# Varying a nanobody against a nitrite reductase small subunit

The target was the small subunit of an NADH-dependent nitrite reductase from Actinomycetes, or possibly one domain of it.

Target sequence: MTLLHDICVWTNACAYDHLLPGRGVGVLLDDGSQAALFRLDDGSLYAVGNVDPFSGAAVMSRGIVGDRAGRVTVQSPILKQAFSLEDGSCLDDPAVSVPVYAVRVTADGLVQVGRDFQERIA

The site consisted mainly of two loop segments, P53 to V59 and P77 to L79, together with R62 in a helix and Q81 in a strand. The binder was a 121-residue nanobody, numbered here sequentially along the chain rather than by an antibody scheme.

Starting sequence: QVQLVESGGGLVQAGGSLRLSCTASGYFYNIIAMAWYRQAPGKERELVAAITSIGYRKYADSVKGRFTISRDNTKNTVSLQMDSLKPEDTAVYYCNADAENLPTGDLYEFWGQGTQVTVSS

Computed backbone of the complex, before any changes:
């Protein structure tokens, strides 16, 4: 078996120009998981899991985007735990993290969110 | 709207105990987290303790080991057991709730009116 693990399943989210800097949107992925997609002030894109692991609510897209010590973060709106948008780790509790998803923009300006393809391979 | 009704404040001697209670009521909301904040004269309001709907608890460092937050999920009631009280715990204590409006999915924050706790030396 070749590197099927490295293939992403891409979901169409929205046009890039429709994202508001510093704001998040929720994206329902093909497997039923929810991503939170963010555009930062510098135009960069990140996607993390939308479920806040401390409250169990799918609210991370409503979180506050920020910076802590040069790391881009999102703060949960419930109890304010900060998560790295780069690797999903919780800065306030190193035992906790959220998933991270790939993001790309197509030639037509469509933002897509990708998760790793998980096929059972014999 | 969610209404928060606090009870249990009062005057207590240092080393004593009090139990605060807060009940949330209202239509069409899912309570995601409840918390107690406090504010002493001349100080900023600070988080004391919080509990989420899935049981995660958070405490201010100044109250760890002395205060215990609990939640009765069947009644939307949160309690704060305050043991080994110190004069520095004197403040107005406010109940707080984060709630999701069920029809819209929007998040709202609600506050109680506050209850005075006074710890005499």
């Amino acid at each position: 078996m070749t590197l099927l693990h490295d293939i992403c399943v891409w979901t169409n989210a929205c046009a890039y120009d429709h994202l508001l800097p510093g704001r998040g949107v929720g994206v329902l992925l093909d497997d039923g998981s929810q991503a939170a997609l963010f555009r930062l002030d510098d135009g960069s894109l990140y996607a993390v899991g939308n479920v806040d692991p401390f409250s169990g609510a799918a609210v991370m897209s409503r979180g506050i985007v920020g910076d802590r010590a040069g790391r881009v973060t999102v703060q949960s709106p419930i109890l304010k735990q900060a998560f790295s948008l780069e690797d999903g780790s919780c800065l306030d509790d190193p035992a906790v993290s959220v998933p991270v998803y790939a993001v790309r923009v197509t030639a037509d300006g469509l933002v897509q969110v990708g998760r790793d393809f998980q096929e059972r391979i014999a | 709207q969610v209404q928060l009704v606090e009870s249990g404040g009062g005057l207590v001697q240092a080393g004593g105990s009090l139990r605060l209670s807060c009940t949330a009521s209202g239509y069409f909301y899912n309570i995601i987290a409840m918390a107690w904040y406090r504010q002493a004269p001349g100080k900023e309001r600070e988080l004391v303790a919080a509990i989420t709907s899935i049981g995660y608890r958070k405490y201010a460092d100044s109250v760890k080991g002395r205060f215990t937050i609990s939640r009765d999920n069947t009644k939307n009631t949160v309690s704060l057991q305050m043991d080994s009280l110190k004069p520095e715990d004197t403040a107005v204590y406010y109940c707080n709730a984060d709630a999701e409006n069920l029809p819209t999915g929007d998040l709202y924050e609600f506050w109680g009116q506050g209850t005075q706790v006074t710890v005499s030396s």

Every structure and every effect on binding described here was computed, and none was measured. A script chose the changes and applied them to the best design so far.

## CDR3 and CDR2 at the interface

The first variant combined E100→P and D106→T in CDR3. E100 had no steady contact with the target, and D106 only grazed target R62. The pair was predicted to weaken binding severely, and the model could not place the variant reliably. Proline restricts the backbone and threonine removes a negative charge near an arginine, so either could have been responsible.

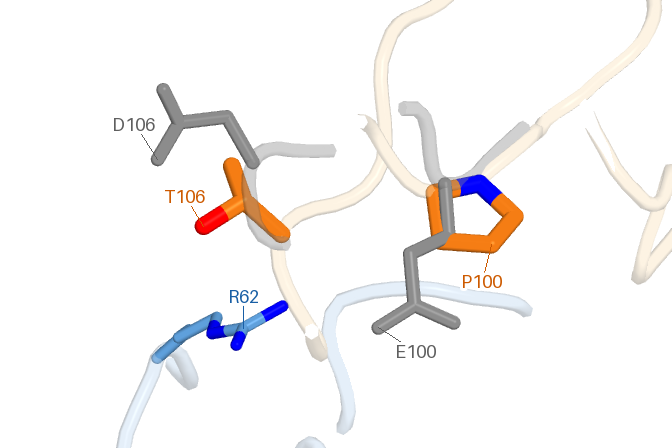
D106→T and E100→P near target R62, overlaid on the earlier pose, with old side chains in gray, new ones in orange and target residues in blue. These views use one predicted model apiece and draw its polar contacts as dashes; the discussion ignores those that don't recur across predictions.

I54→L altered a CDR2 residue that lay against target F54, S55 and G56. By the model, this variant was far less likely to bind, and its position on the target was uncertain. The two side chains are equal in size and similarly hydrophobic, which suggested that this stretch of loop suited isoleucine's shape, with its branch close to the backbone.

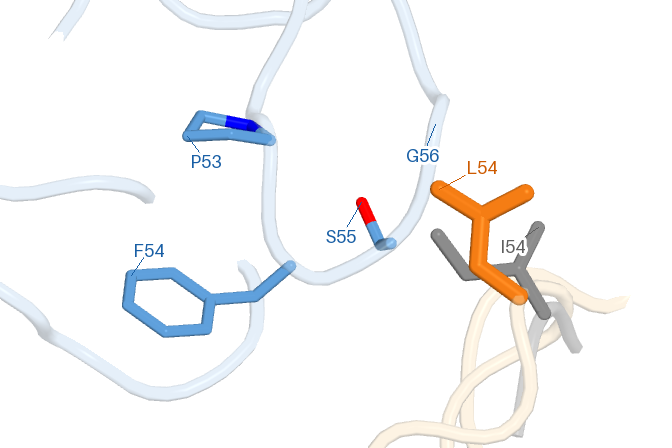
I54→L beside target P53, F54, S55 and G56.

K58→Y came with D106→K. The old lysine brushed target L79, and the aspartate brushed target R62. Together the changes were predicted to be very harmful, leaving no dependable pose. A lysine at 106 might have been repelled by the arginine, although the bulky tyrosine could not be ruled out.

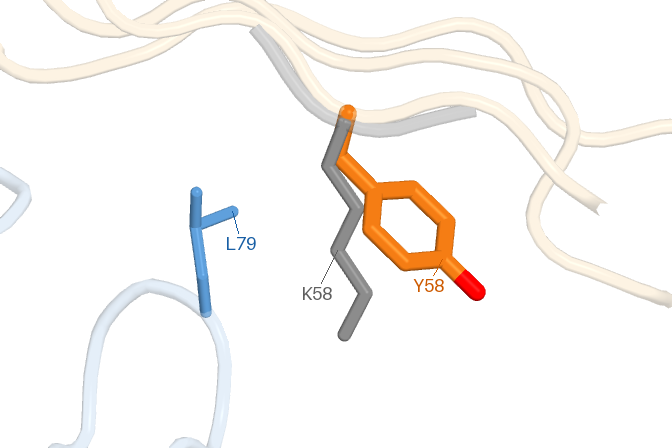
K58→Y near target L79, overlaid on the earlier pose.

L107→V shortened a CDR3 side chain that rested on target V59, R62 and P77. This was predicted to destabilize the complex greatly, and no clear binding arrangement emerged. Valine is still hydrophobic, but it probably lacked the reach to cover all three residues.

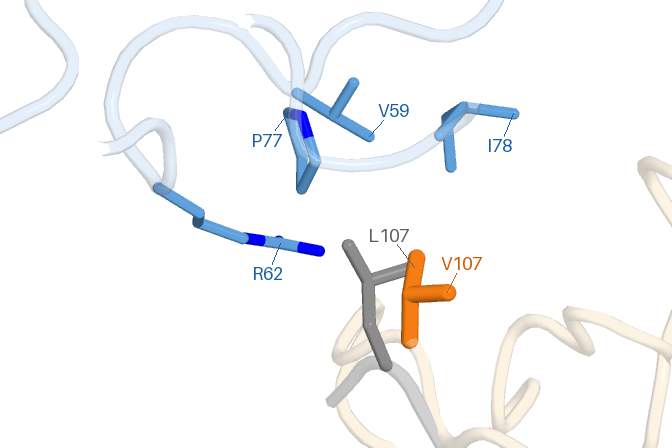
L107→V with target V59, R62, P77 and I78, overlaid on the earlier pose.

Another variant paired D98→E, at a residue in marginal contact with target I78, with L107→A, at the leucine covering target V59, R62 and P77. Predicted binding was much weaker, and the placement was unreliable. Removing most of the leucine was a plausible cause, though the longer acid beside a hydrophobic residue may have added to it.

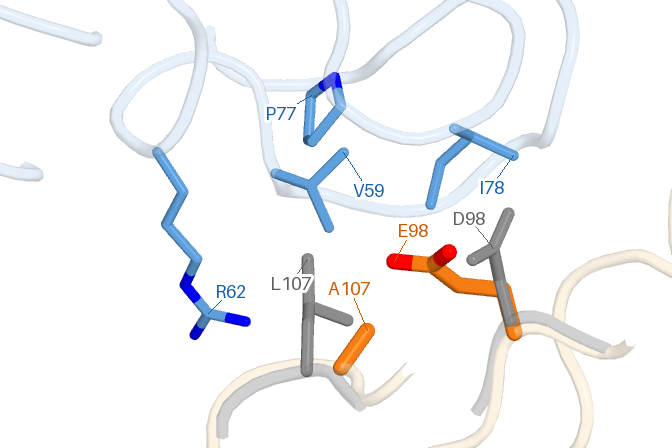
L107→A and D98→E with target V59, R62, P77 and I78, overlaid on the earlier pose.

## Around target F54, I78 and L79

Y56→W enlarged the CDR2 ring lying on target F54 and L79, while D98→E again lengthened the acid at the edge of target I78. The model rated the variant far less likely to bind and did not settle on a pose. Tryptophan may not have fitted the tyrosine's space, but its effect could not be separated from the glutamate's.

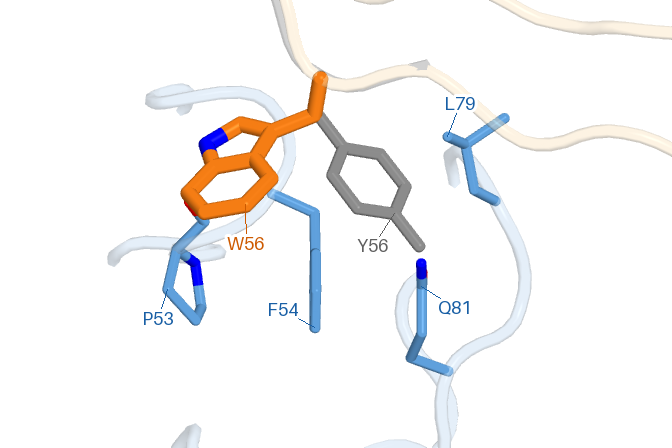
Y56→W with target P53, F54, L79 and Q81, overlaid on the earlier pose.

A50→Q and T52→L changed two small CDR2 residues. A50 sat against target L79, while T52 touched target F54, S55 and L79 and hydrogen-bonded to the backbone of that phenylalanine. A large loss of binding was predicted, with no trustworthy geometry. Both replacements may have crowded the interface, and leucine has no hydroxyl for hydrogen bonding.

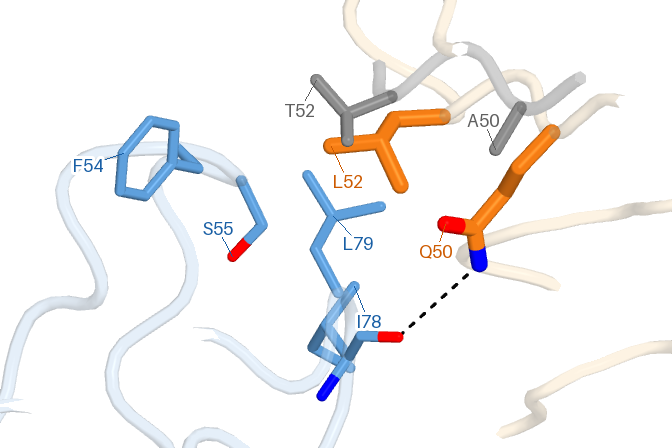
T52→L and A50→Q beside target F54, S55, I78 and L79.

T52→W and Y56→M replaced that same hydrogen-bonding threonine and the tyrosine on target F54 and L79. The combination was predicted to weaken binding, and its docking was uncertain. Like leucine, tryptophan put bulk in place of a small polar group, while methionine gave up a flat ring. Either could have disturbed the fit.

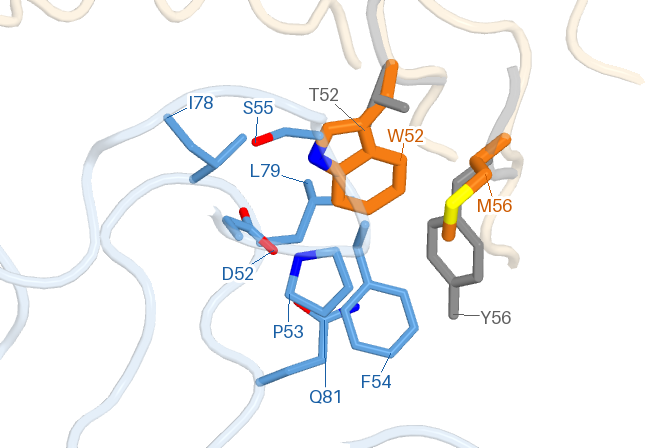
T52→W and Y56→M with target F54, S55, I78 and L79, overlaid on the earlier pose.

I32→A trimmed the CDR1 residue in contact with target A57 and I78, and D106→E extended the acid that skimmed target R62. This variant was predicted to be strongly destabilizing and could not be positioned with confidence. Alanine may have left a gap over the hydrophobic surface, though neither change was tested alone.

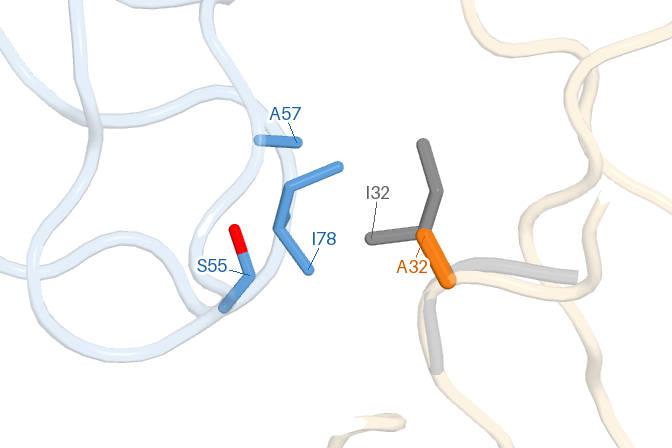
I32→A with target S55, A57 and I78, overlaid on the earlier pose.

K58→M replaced the lysine that only just reached target L79. The change was predicted to strengthen binding, and it was carried forward. M58 now packed against that leucine. Methionine is long and flexible like lysine but uncharged, which probably made it a better neighbor for a hydrophobic side chain.

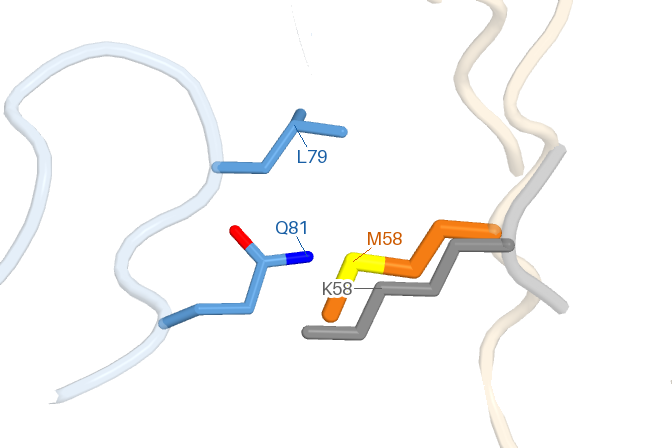
K58→M beside target L79 and Q81.

D98→I and E100→M then exchanged two CDR3 acids for hydrophobic residues. In the M58 design, D98 lay against target I78, and E100 still had no steady partner. By the model the variant was more likely to bind, so it became the best design so far. I98 kept the contact with target I78, and M100 reached target A57. Elsewhere in the binder, L107 also met target I78, the T104 backbone hydrogen-bonded to target R62, and D106 formed a salt bridge with that arginine. Binder S53 lost a hydrogen bond to the backbone of target S55. Covering a nonpolar patch with nonpolar side chains was a likely benefit, but neither change could be credited alone.

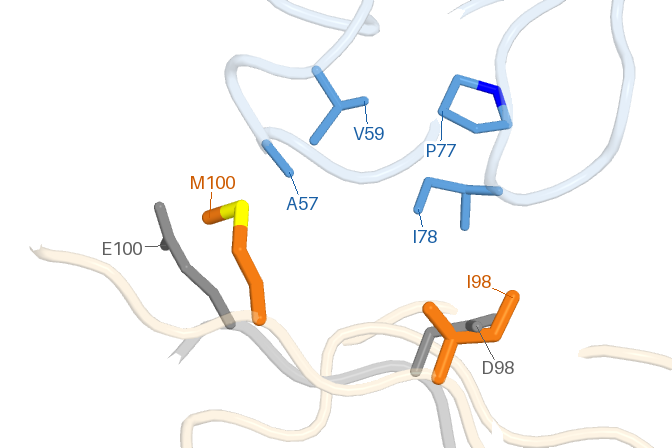
D98→I and E100→M with target A57, V59, P77 and I78.

## The CDR2 turn and the CDR3 loop

G55→Q added a side chain at a CDR2 position with no steady target contact. It was predicted to be harmless but no real help, and it was not kept. The glutamine found no lasting partner either, probably because the position lay too far from the target.

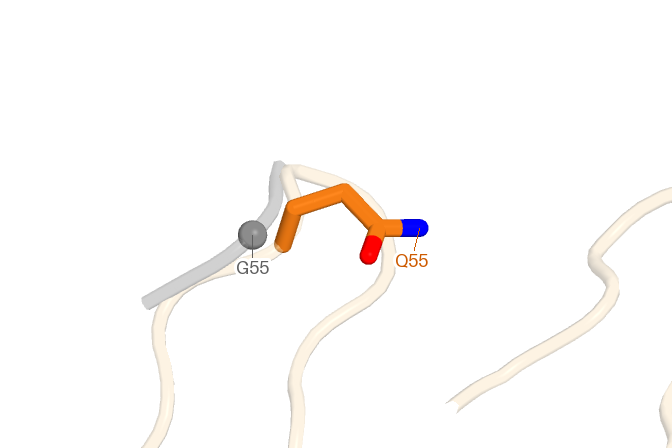
G55→Q, with no target residue near enough to be drawn.

Y56→S removed the ring on target F54 and L79, and I98→L reshaped the side chain on target I78. The pair was predicted to be very harmful, and no reliable complex was obtained. Loss of the ring's broad surface was a likely cause, although the altered branching at 98 may also have mattered.

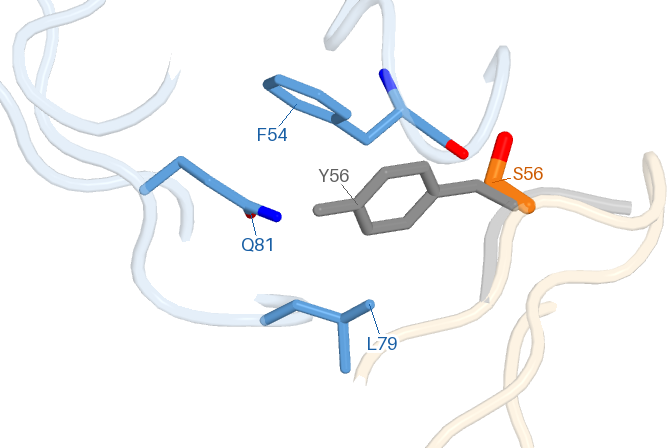
Y56→S with target F54, L79 and Q81, overlaid on the earlier pose.

D106→E and L107→F changed the residue salt-bridged to target R62 and the leucine on target V59, R62, P77 and I78. The complex was predicted to be much less stable. E106 made only glancing contact with the arginine, and the binder's T104 backbone lost its hydrogen bond to it. F107 kept the other contacts but no longer packed on target I78. The two larger side chains may have shifted the loop, with their separate contributions unknown.

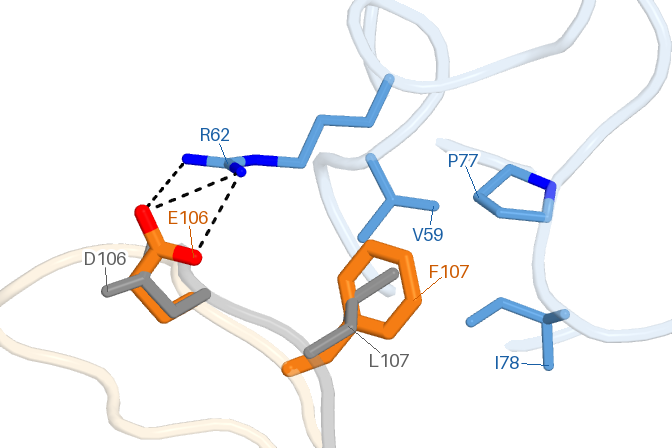
L107→F and D106→E beside target V59, R62, P77 and I78.

P103→L and Y108→G changed two CDR3 residues, neither in steady contact with the target. The model predicted that the pair was helpful, and both were carried forward. Neither new residue gained a steady contact. In fact, binder M100 lost its contact with target A57, and both the T104 hydrogen bond and the D106 salt bridge to target R62 disappeared. The contacts did not explain the gain. Removing a proline and adding a glycine may have let the loop settle differently.

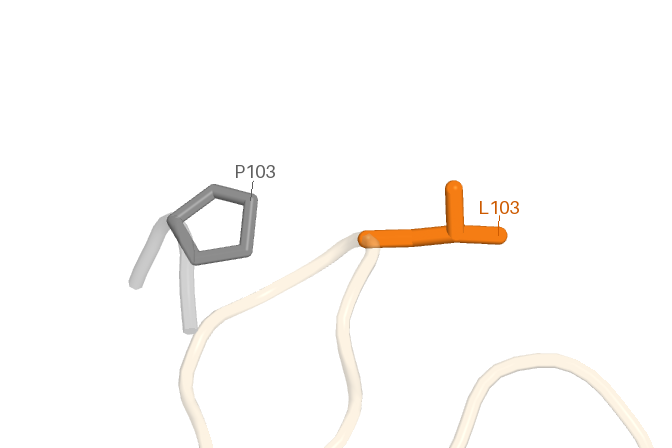
P103→L, with the earlier binder overlaid on the new pose and no target residue near enough to be drawn.

## Along target F54 to G56, and at V59 and P77

S53→L and I54→F enlarged neighboring CDR2 residues. S53 lightly touched target S55, and I54 lay along target F54, S55 and G56. The variant was far less likely to bind, by the model, and its pose was unresolved. As with I54→L, the loss of isoleucine's shape could account for this, but the leucine at 53 might also have interfered.

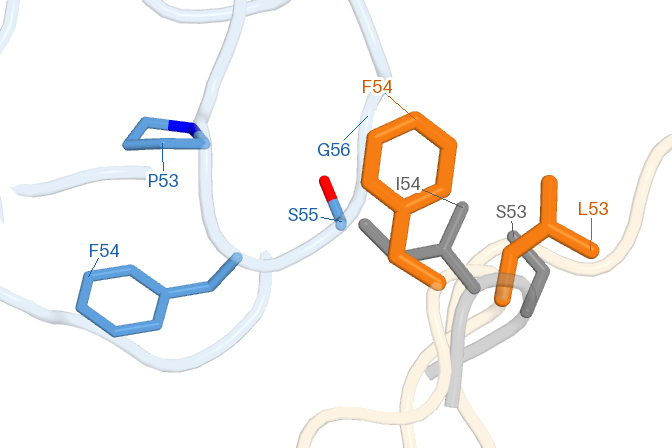
I54→F and S53→L beside target P53, F54, S55 and G56.

Y56→N changed only the tyrosine lying on target F54 and L79. It was predicted to weaken binding sharply. N56 still touched target F54 and even hydrogen-bonded to its backbone, but it no longer packed on target L79. The new bond apparently could not replace a ring spanning two hydrophobic residues.

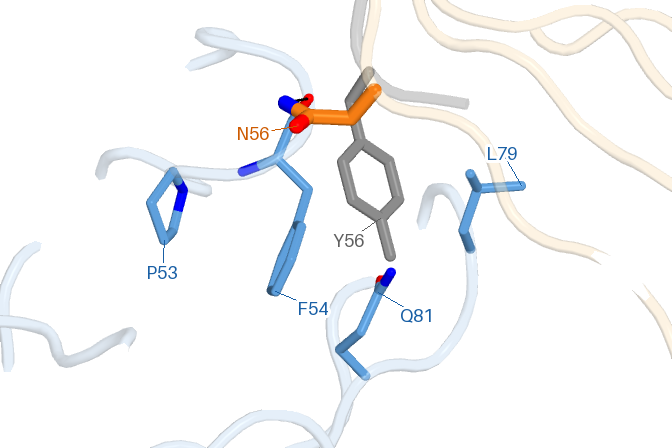
Y56→N with target P53, F54, L79 and Q81.

L107→A, this time alone, cut back the leucine on target V59, R62, P77 and I78. The predicted destabilization was large, and the model found no convincing placement. With valine also faring poorly, and phenylalanine doing so in a pair, the patch seemed to suit leucine's particular reach and shape.

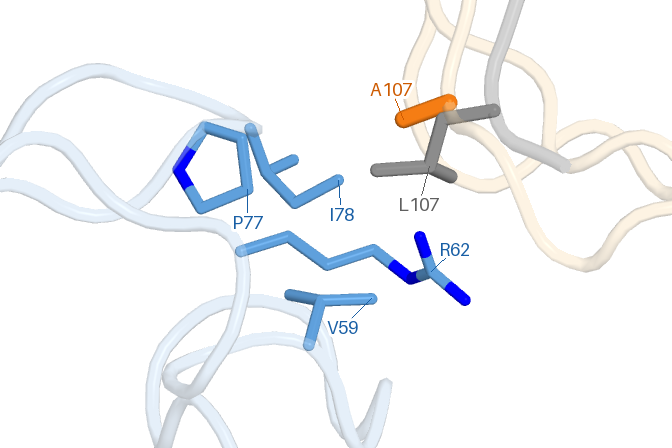
L107→A with target V59, R62, P77 and I78.

## The resulting complex

The best design overall carried K58→M, D98→I, E100→M, P103→L and Y108→G. It was predicted to be far more likely to bind than the starting design, although confidence in its modelled interface was only moderate.

Final sequence: QVQLVESGGGLVQAGGSLRLSCTASGYFYNIIAMAWYRQAPGKERELVAAITSIGYRMYADSVKGRFTISRDNTKNTVSLQMDSLKPEDTAVYYCNAIAMNLLTGDLGEFWGQGTQVTVSS

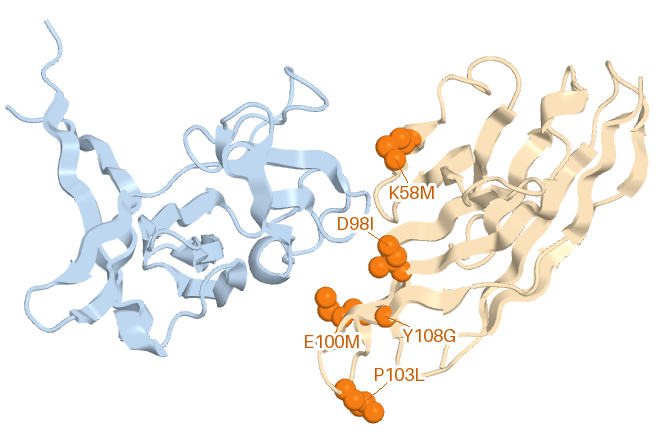
The final complex, with the target in pale blue, the binder in pale orange and side chains that differ from the start as orange spheres.

## What this target wants from a binder

The predictions favored closely fitted hydrophobic contacts. The clearest evidence, from single changes, was for binder I54 along target F54 to G56, the ring of binder Y56 across target F54 and L79, and binder L107 on target V59, R62, P77 and I78. At binder position 58, uncharged methionine was preferred to lysine beside target L79.

Paired changes gave weaker support for hydrophobic I32 and I98 on target I78, a small A50 against target L79, and a small, polar T52 bonding to the backbone of target F54. The binder's G105 backbone kept its hydrogen bond to target R62. Every variant that replaced binder D106 fared poorly, but each carried a second change, and the best design did without the salt bridge.

The predictions argued against shrinking binder residues 32, 56 or 107, adding bulk at 50, 52 or 54, and leaving charges against target I78 and L79. Even swaps as mild as I54→L and L107→V were predicted to be very harmful, so a side chain needed the matching shape as well as hydrophobic character.